# Side-chain swaps in a nanobody against a DUF4325 protein

The target is a DUF4325 domain-containing protein from Methanobrevibacter.

Target sequence: MSEYEIILEDAYSKKLGMGPTAKKIFQEINNRPRAILNFKNIEFMSRSFAQEYVFQKHNCNTKITEVNMSESIKQLLNIVSEDFEKTCLR

Starting nanobody, numbered sequentially along the chain: QVQLVETGGGLVQPGGSLRLSCAASGFRFNWYAMGWARQVPGKGLEWVSYINSNGDTYYQSSVKGRFTISRDNAKSTVYLQMNSLKPEDTAVYYCARGPPWDSEDLELSDFQYWGQGTQVTVSS

Modelled complex:
């Protein structure tokens, strides 16, 4: 049915470099039941963006689906998620 | 340390049912996709089903309609309800932790931590 989709390159940039940008993404999808975050053509994600992304996603009520992530983005998100558990959670 | 412990395997007749459970510890269970794969005798490892952290479920075509994956985040447990079992379902079933993203196209290589497995034997 009707799902809200953000094509991250179109809405922002091929390079996701700033933590505040991650916060803006989640503010935009807040109060929606579902959202698709489309990583098509995203070439770069900074550590600060990735850290904020992980935090925001797991505090968000929206049911999120990620599509078209590159292997480098996947690798970074794996590392950041495990690091976040070690440093910010017990 | 990530730990995954499967239970519920056993011997069952064709047409029967089993429910597998996988108790997880050592990580934030509700952050990750969870899944089941199986090692069929004489074949390689194949994925069976996975459930994303967002609750969406996905199934190998050979088990769709017969198997149901579910998760209980409060108990850090993932389940596989297996109905209408066939001899070709005989395998060692492994629980696995998937990635912290919620995708419809996960592959075996996306699952980084694995349990020790539980044997399911479907035979008369």
């Amino acid at each position: 049915m009707s799902e809200y989709e953000i094509i991250l390159e179109d809405a922002y940039s091929k390079k996701l470099g700033m933590g505040p940008t991650a916060k803006k993404i989640f503010q935009e999808i807040n109060n929606r039941p579902r959202a698709i975050l489309n990583f098509k053509n995203i070439e770069f994600m900074s550590r600060s963006f990735a850290q904020e992304y992980v935090f925001q996603k797991h505090n968000c009520n929206t049911k999120i689906t990620e599509v078209n992530m590159s292997e480098s983005i996947k690798q970074l998100l794996n590392i950041v998620s495990e690091d976040f558990e070690k440093t910010c959670l017990r | 340390q990530v730990q995954l412990v499967e239970t519920g395997g056993g011997l069952v007749q064709p047409g029967g049912s089993l429910r597998l459970s996988c108790a997880a510890s050592g990580f934030r269970f509700n952050w990750y996709a969870m899944g089941w794969a199986r090692q069929v005798p004489g074949k390689g490892l194949e994925w069976v089903s996975y459930i994303n952290s967002n609750g969406d479920t996905y199934y190998q075509s050979s088990v769709k309609g017969r198997f149901t994956i579910s998760r209980d985040n409060a108990k850090s447990t993932v389940y596989l309800q297996m109905n209408s079992l066939k001899p070709e379902d005989t395998a060692v079933y492994y629980c696995a932790r998937g990635p912290p993203w919620d995708s419809e196209d996960l592959e075996l290589s996306d699952f980084q931590y694995w349990g020790q497995g539980t044997q399911v034997t479907v035979s008369s």

All structures and binding outcomes here were predicted by computation rather than measured.

## CDR3

The first candidate combined Arg97Gly and Asp110Leu. Binder Arg97 had formed a salt bridge with target Glu82, while Asp110 only grazed target Lys74. Basically, the pair pushed predicted binding sharply downward, so the starting design remained the reference, the best design so far. No reliable pose emerged. Losing the salt bridge was a plausible cause, though neither swap was tested alone.

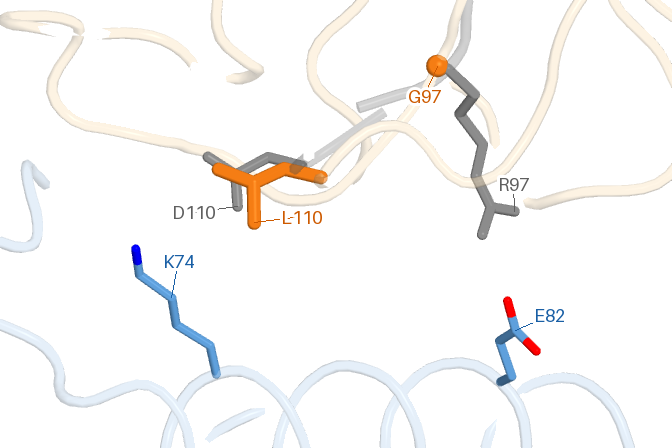
Arg97Gly and Asp110Leu overlaid on the reference pose near target Lys74 and Glu82, with old side chains gray, new ones orange and target residues blue. Here and below, any dashes link polar atoms that lie close in one sampled model; the text counts only contacts that most of the models share.

Next came Trp101Lys with Ser103His. Binder Trp101 had rested against target Glu66, Met69, Lys74, Leu77 and Asn78, and Ser103 had brushed Glu66. The swaps greatly destabilized the modelled complex, leaving no dependable contacts to inspect. A thin, charged lysine probably could not cover the surface that the broad indole ring had.

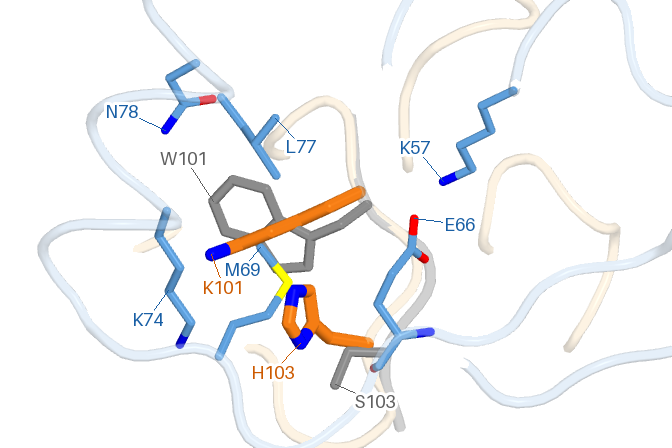
Trp101Lys and Ser103His overlaid on the reference pose near target Glu66, Met69 and Lys74.

Arg97Phe was paired with Pro100Gln. Arg97 had bridged to target Glu82, while Pro100 lay against target Asn78 and Ser81, its backbone hydrogen-bonded to Lys57. Put simply, this binder was predicted to stick far less tightly. Its placement was uncertain, but phenylalanine cannot form a salt bridge, and removing proline may have loosened the loop.

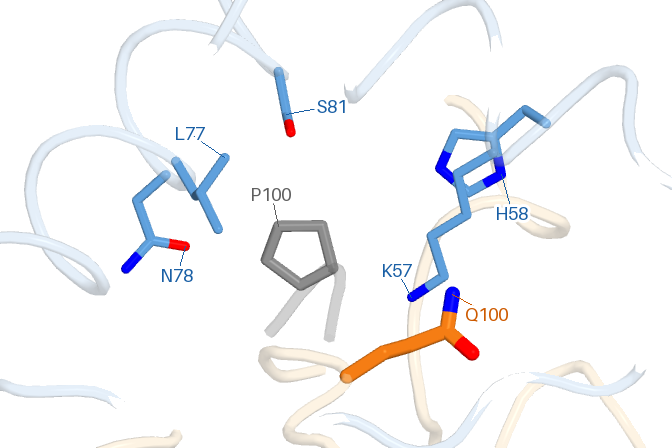
Pro100Gln overlaid on the reference pose near target Lys57, Asn78 and Ser81.

Trp101Phe and Asp102Asn altered the ring beside target Met69 and its neighbor. Binder Asp102 had made backbone hydrogen bonds with target Glu66, despite their like charges. Relative to the reference, computed binding deteriorated badly, with no convincing pose. Any relief of charge repulsion was apparently outweighed, perhaps because phenylalanine was too small.

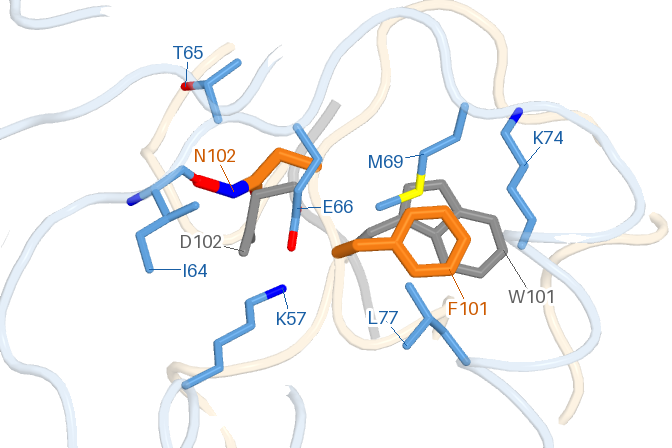
Trp101Phe and Asp102Asn with target Lys57, Glu66 and Met69.

## CDR1 and the neighboring loops

Tyr32Phe came with Arg97Asn. Binder Tyr32 had hydrogen-bonded to target Glu85, one helical turn from Arg97's partner, Glu82. Bearing both swaps, the nanobody was expected to bind much less strongly. It could not be placed reliably, possibly because the hydroxyl and the positive charge serving those glutamates disappeared together.

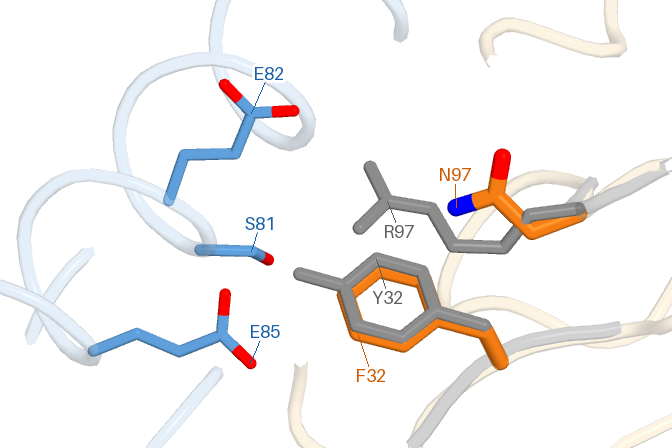
Tyr32Phe and Arg97Asn overlaid on the reference pose near target Glu82 and Glu85.

Another candidate carried Trp31Gln and Asp56Glu. Binder Trp31 had covered target Val54, His58, Phe84, Glu85 and Leu89, while Asp56 formed salt bridges with target Arg34 and Lys63. This variant was predicted to associate far less readily than the reference and had no clear pose. Glutamine may have left a largely hydrophobic patch uncovered, or the longer glutamate may have fitted poorly.

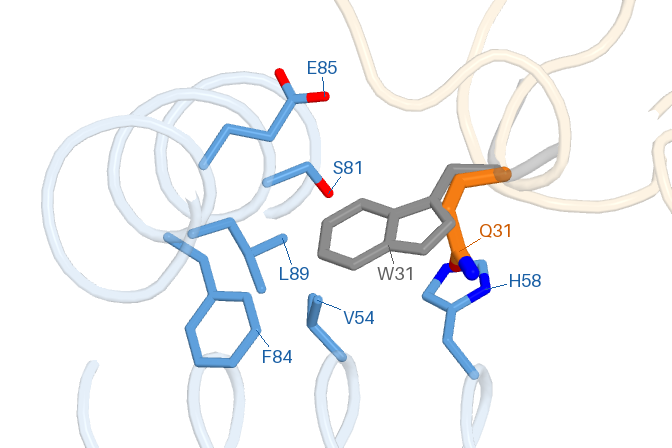
Trp31Gln overlaid on the reference pose near target Val54, His58 and Phe84.

Trp31Gln was then combined with Gln112Ser, at a binder position that had only skimmed target Asn78 and Glu82. These swaps drove predicted binding steeply downward, again without a trustworthy pose. The shared swap cast suspicion on Trp31Gln without isolating it.

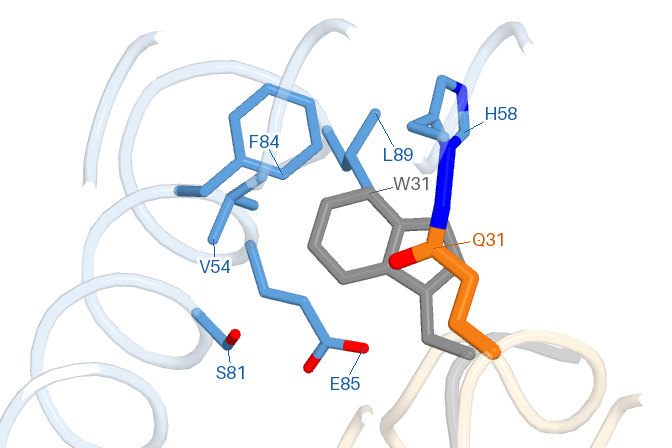
Trp31Gln with target His58, Phe84 and Leu89.

Arg28Lys and Tyr113Asp followed. Binder Arg28 had touched target Glu85 and Leu89, with a backbone hydrogen bond to Glu85, and Tyr113 had hydrogen-bonded to target Glu82. The computed outcome was a much less stable complex of uncertain geometry. Lysine preserved the charge, so repulsion between Asp113 and target Glu82 seemed the likelier problem.

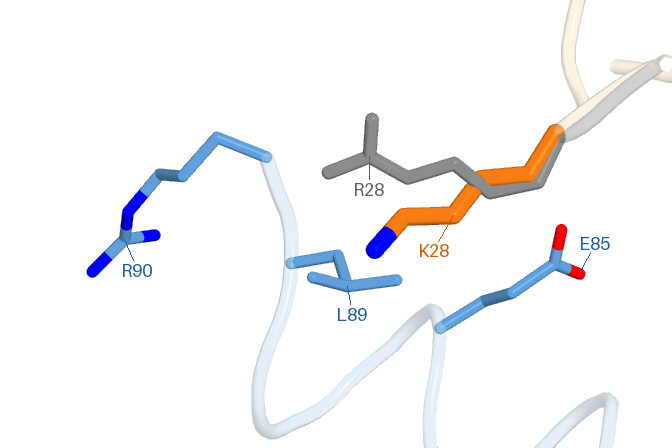
Arg28Lys overlaid on the reference pose near target Glu85, Leu89 and Arg90.

Tyr32Val with Asp56Glu changed the binder's hydrogen-bond partner for target Glu85 and its salt-bridge partner for Arg34 and Lys63. The nanobody was predicted to hold on far more loosely, with no settled pose. Valine's side chain cannot hydrogen-bond, which might explain this, although Asp56Glu was now a suspect for the second time.

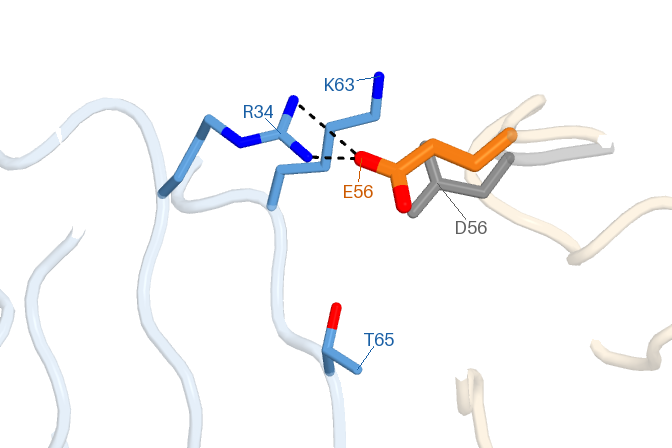
Asp56Glu with target Arg34, Lys63 and Thr65.

Arg28Ile was tried with Tyr58Arg. Binder Arg28 had lain against target Glu85 and Leu89, whereas binder Tyr58 had no consistent contact. Against the reference, modelled binding deteriorated severely. No reliable pose was available, and the original contacts did not reveal which swap mattered.

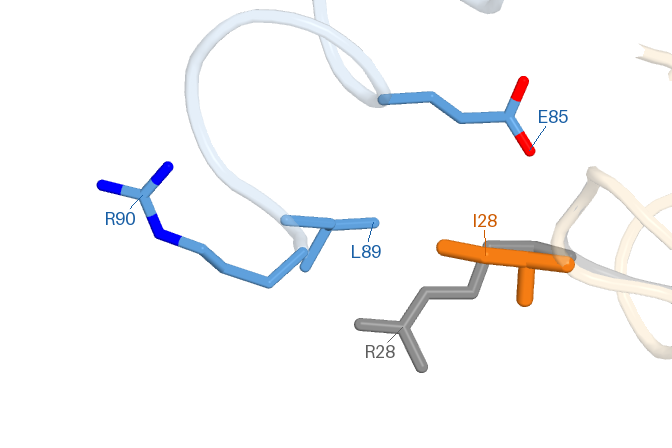
Arg28Ile overlaid on the reference pose near target Glu85, Leu89 and Arg90.

Tyr32Arg, on its own, replaced the tyrosine that hydrogen-bonded to target Glu85. With this swap, the binder was predicted to bind more strongly and became the reference. Arg32 formed a salt bridge with target Glu85 and a hydrogen bond to Asn78. Binder Arg28 shifted from target Leu89 to Cys88, Asn54 lost its backbone hydrogen bond to target Lys63, and Trp101 lost contact with target Leu77. A long, positive side chain probably suited this acidic helix face well enough to outweigh those losses.

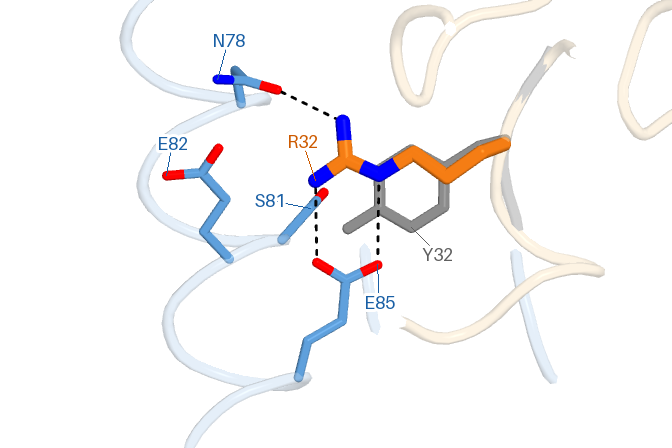
Tyr32Arg with target Asn78, Glu82 and Glu85.

Phe27Tyr and Arg32Glu were made on that background. Binder Phe27 had lightly touched target Glu85 and Leu89, while Arg32 held Glu85 and Asn78. The variant associated far less readily in the prediction and was dropped. Its pose was unresolved, but placing a negative charge beside target Glu82 and Glu85 likely turned attraction into repulsion.

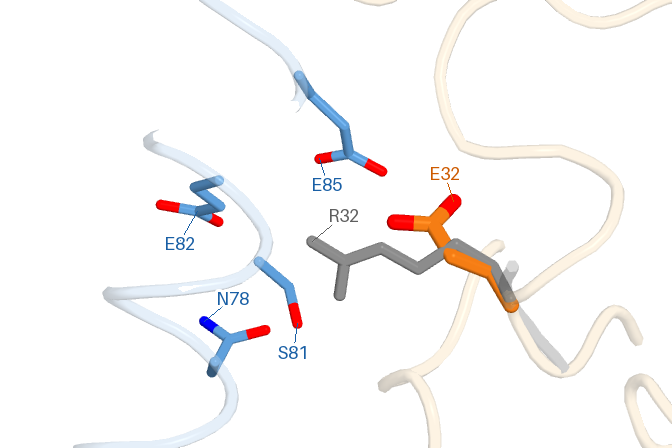
Arg32Glu overlaid on the reference pose near target Asn78, Glu82 and Glu85.

Arg28Ile returned alongside Glu104Pro. Binder Arg28 had been contacting target Glu85 and Cys88, and Glu104 had no regular partner. Basically, the pair moved predicted binding upward, and both swaps joined Arg32 in the reference. Ile28 kept both contacts and the backbone hydrogen bond to Glu85, suggesting that arginine's charge was dispensable here. Pro104 settled against target Val67 and may also have stiffened CDR3. Neither swap could take sole credit, but the earlier Arg28Ile result now looked more attributable to Tyr58Arg or the different background.

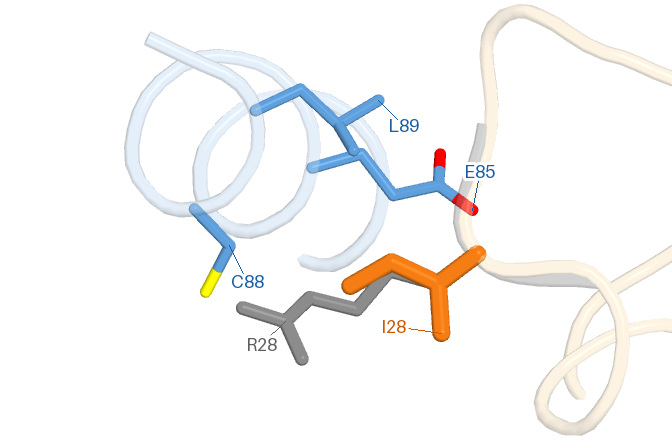
Arg28Ile with target Glu85, Cys88 and Leu89.

Asn30Arg and Trp31Ser changed adjacent binder residues. Asn30 had made no lasting contact, while Trp31 covered target Val54, His58, Phe84 and Glu85. Together they stabilized the modelled complex, and both were carried forward.

Arg30 hydrogen-bonded to the backbone and side chain of target His58, which Ser31 only grazed. Binder Ile28 now reached target His58 and Phe84, and Arg32 gained a salt bridge with Glu82. Target Asn78 lost its contacts with binder Arg32, Pro100 and Gln112. Ile28 and Arg30 plausibly took over the tryptophan's job, and neither had been present in the Trp31Gln candidates.

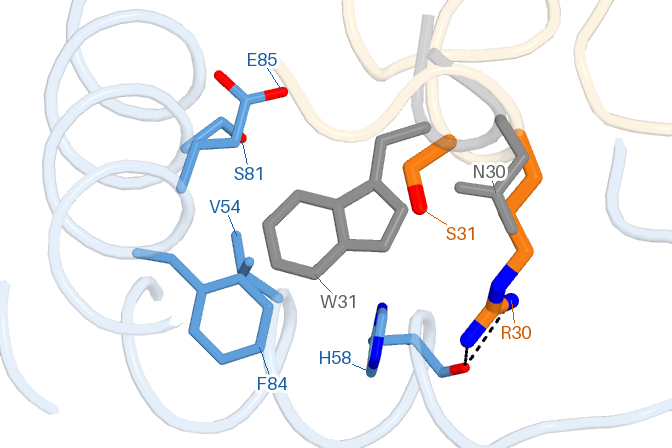
Asn30Arg and Trp31Ser with target Val54, His58 and Phe84.

## The CDR1 edge and CDR3 position 101

Phe27His was combined with Trp101Gln. Binder Phe27 had skimmed target Glu85 and Leu89, and in this reference Trp101 lay against target Glu66, Met69, Lys74, Leu77 and Asn78. Put simply, the binder was expected to stick much less tightly, and the reference stood. Gln101 kept only Met69, and His27 had no steady partner. Binder Ile28 also lost target His58, Phe84 and its backbone hydrogen bond to Glu85. Losing the indole probably cost much of the packing, though either swap could have disturbed CDR1.

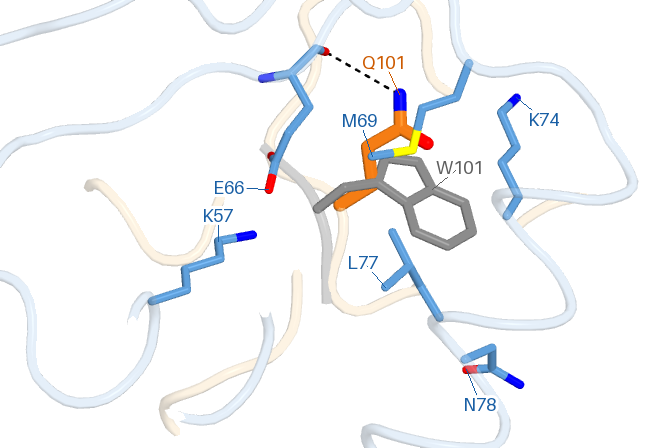
Trp101Gln with target Glu66, Met69, Lys74 and Leu77.

Gly26Val accompanied Trp101Glu. Binder Gly26 had only brushed target Leu89, while Trp101 occupied the patch around target Met69. Relative to the reference, predicted binding deteriorated greatly, and neither swap was kept. There was no credible pose, but glutamate presumably filled the patch poorly and may have repelled target Glu66.

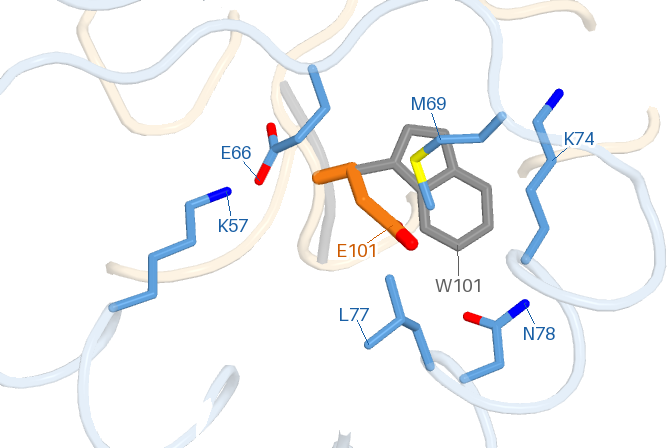
Trp101Glu overlaid on the reference pose near target Glu66, Met69 and Lys74.

## The whole interface

The best design carried Arg28Ile, Asn30Arg, Trp31Ser, Tyr32Arg and Glu104Pro. It was predicted to bind far better than the start, with a confidently modelled interface.

Final sequence: QVQLVETGGGLVQPGGSLRLSCAASGFIFRSRAMGWARQVPGKGLEWVSYINSNGDTYYQSSVKGRFTISRDNAKSTVYLQMNSLKPEDTAVYYCARGPPWDSPDLELSDFQYWGQGTQVTVSS

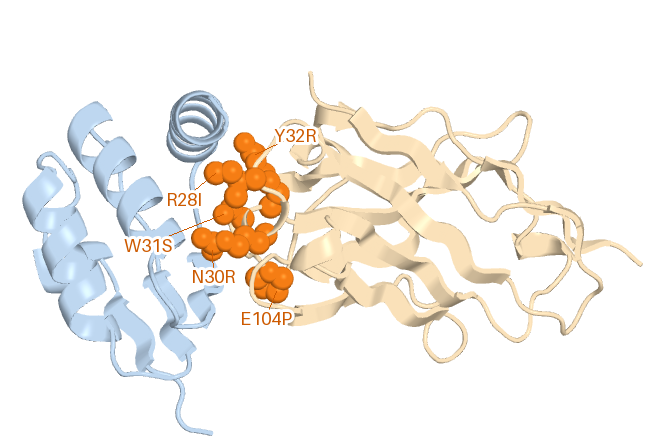
The final complex, with the target pale blue, the binder pale orange and side chains that differ from the start as orange spheres.

The predictions favored arginines at binder positions 32 and 97, both ending in salt bridges with target Glu82 and Glu85. Tyr32Arg was the only swap tested alone. They also favored tryptophan at 101 against the target's Met69 patch, flanked by Pro100 and Asp102 contacting target Lys57 and, for Asp102, Glu66. Pro104 supplied nonpolar contact with target Val67.

In CDR1, the preferred combination was hydrophobic Ile28 against target Phe84, Arg30 hydrogen-bonding to target His58, and a small serine at 31. CDR2 retained polar Asn54 along target residues 63 to 65 and acidic Asp56 opposite target Arg34.

With the caveat that these swaps came in pairs, the predictions argued against acidic residues at binder positions 32 or 113, replacing Arg97 or Trp101, lengthening Asp56, and removing Trp31 without neighbors able to cover its patch.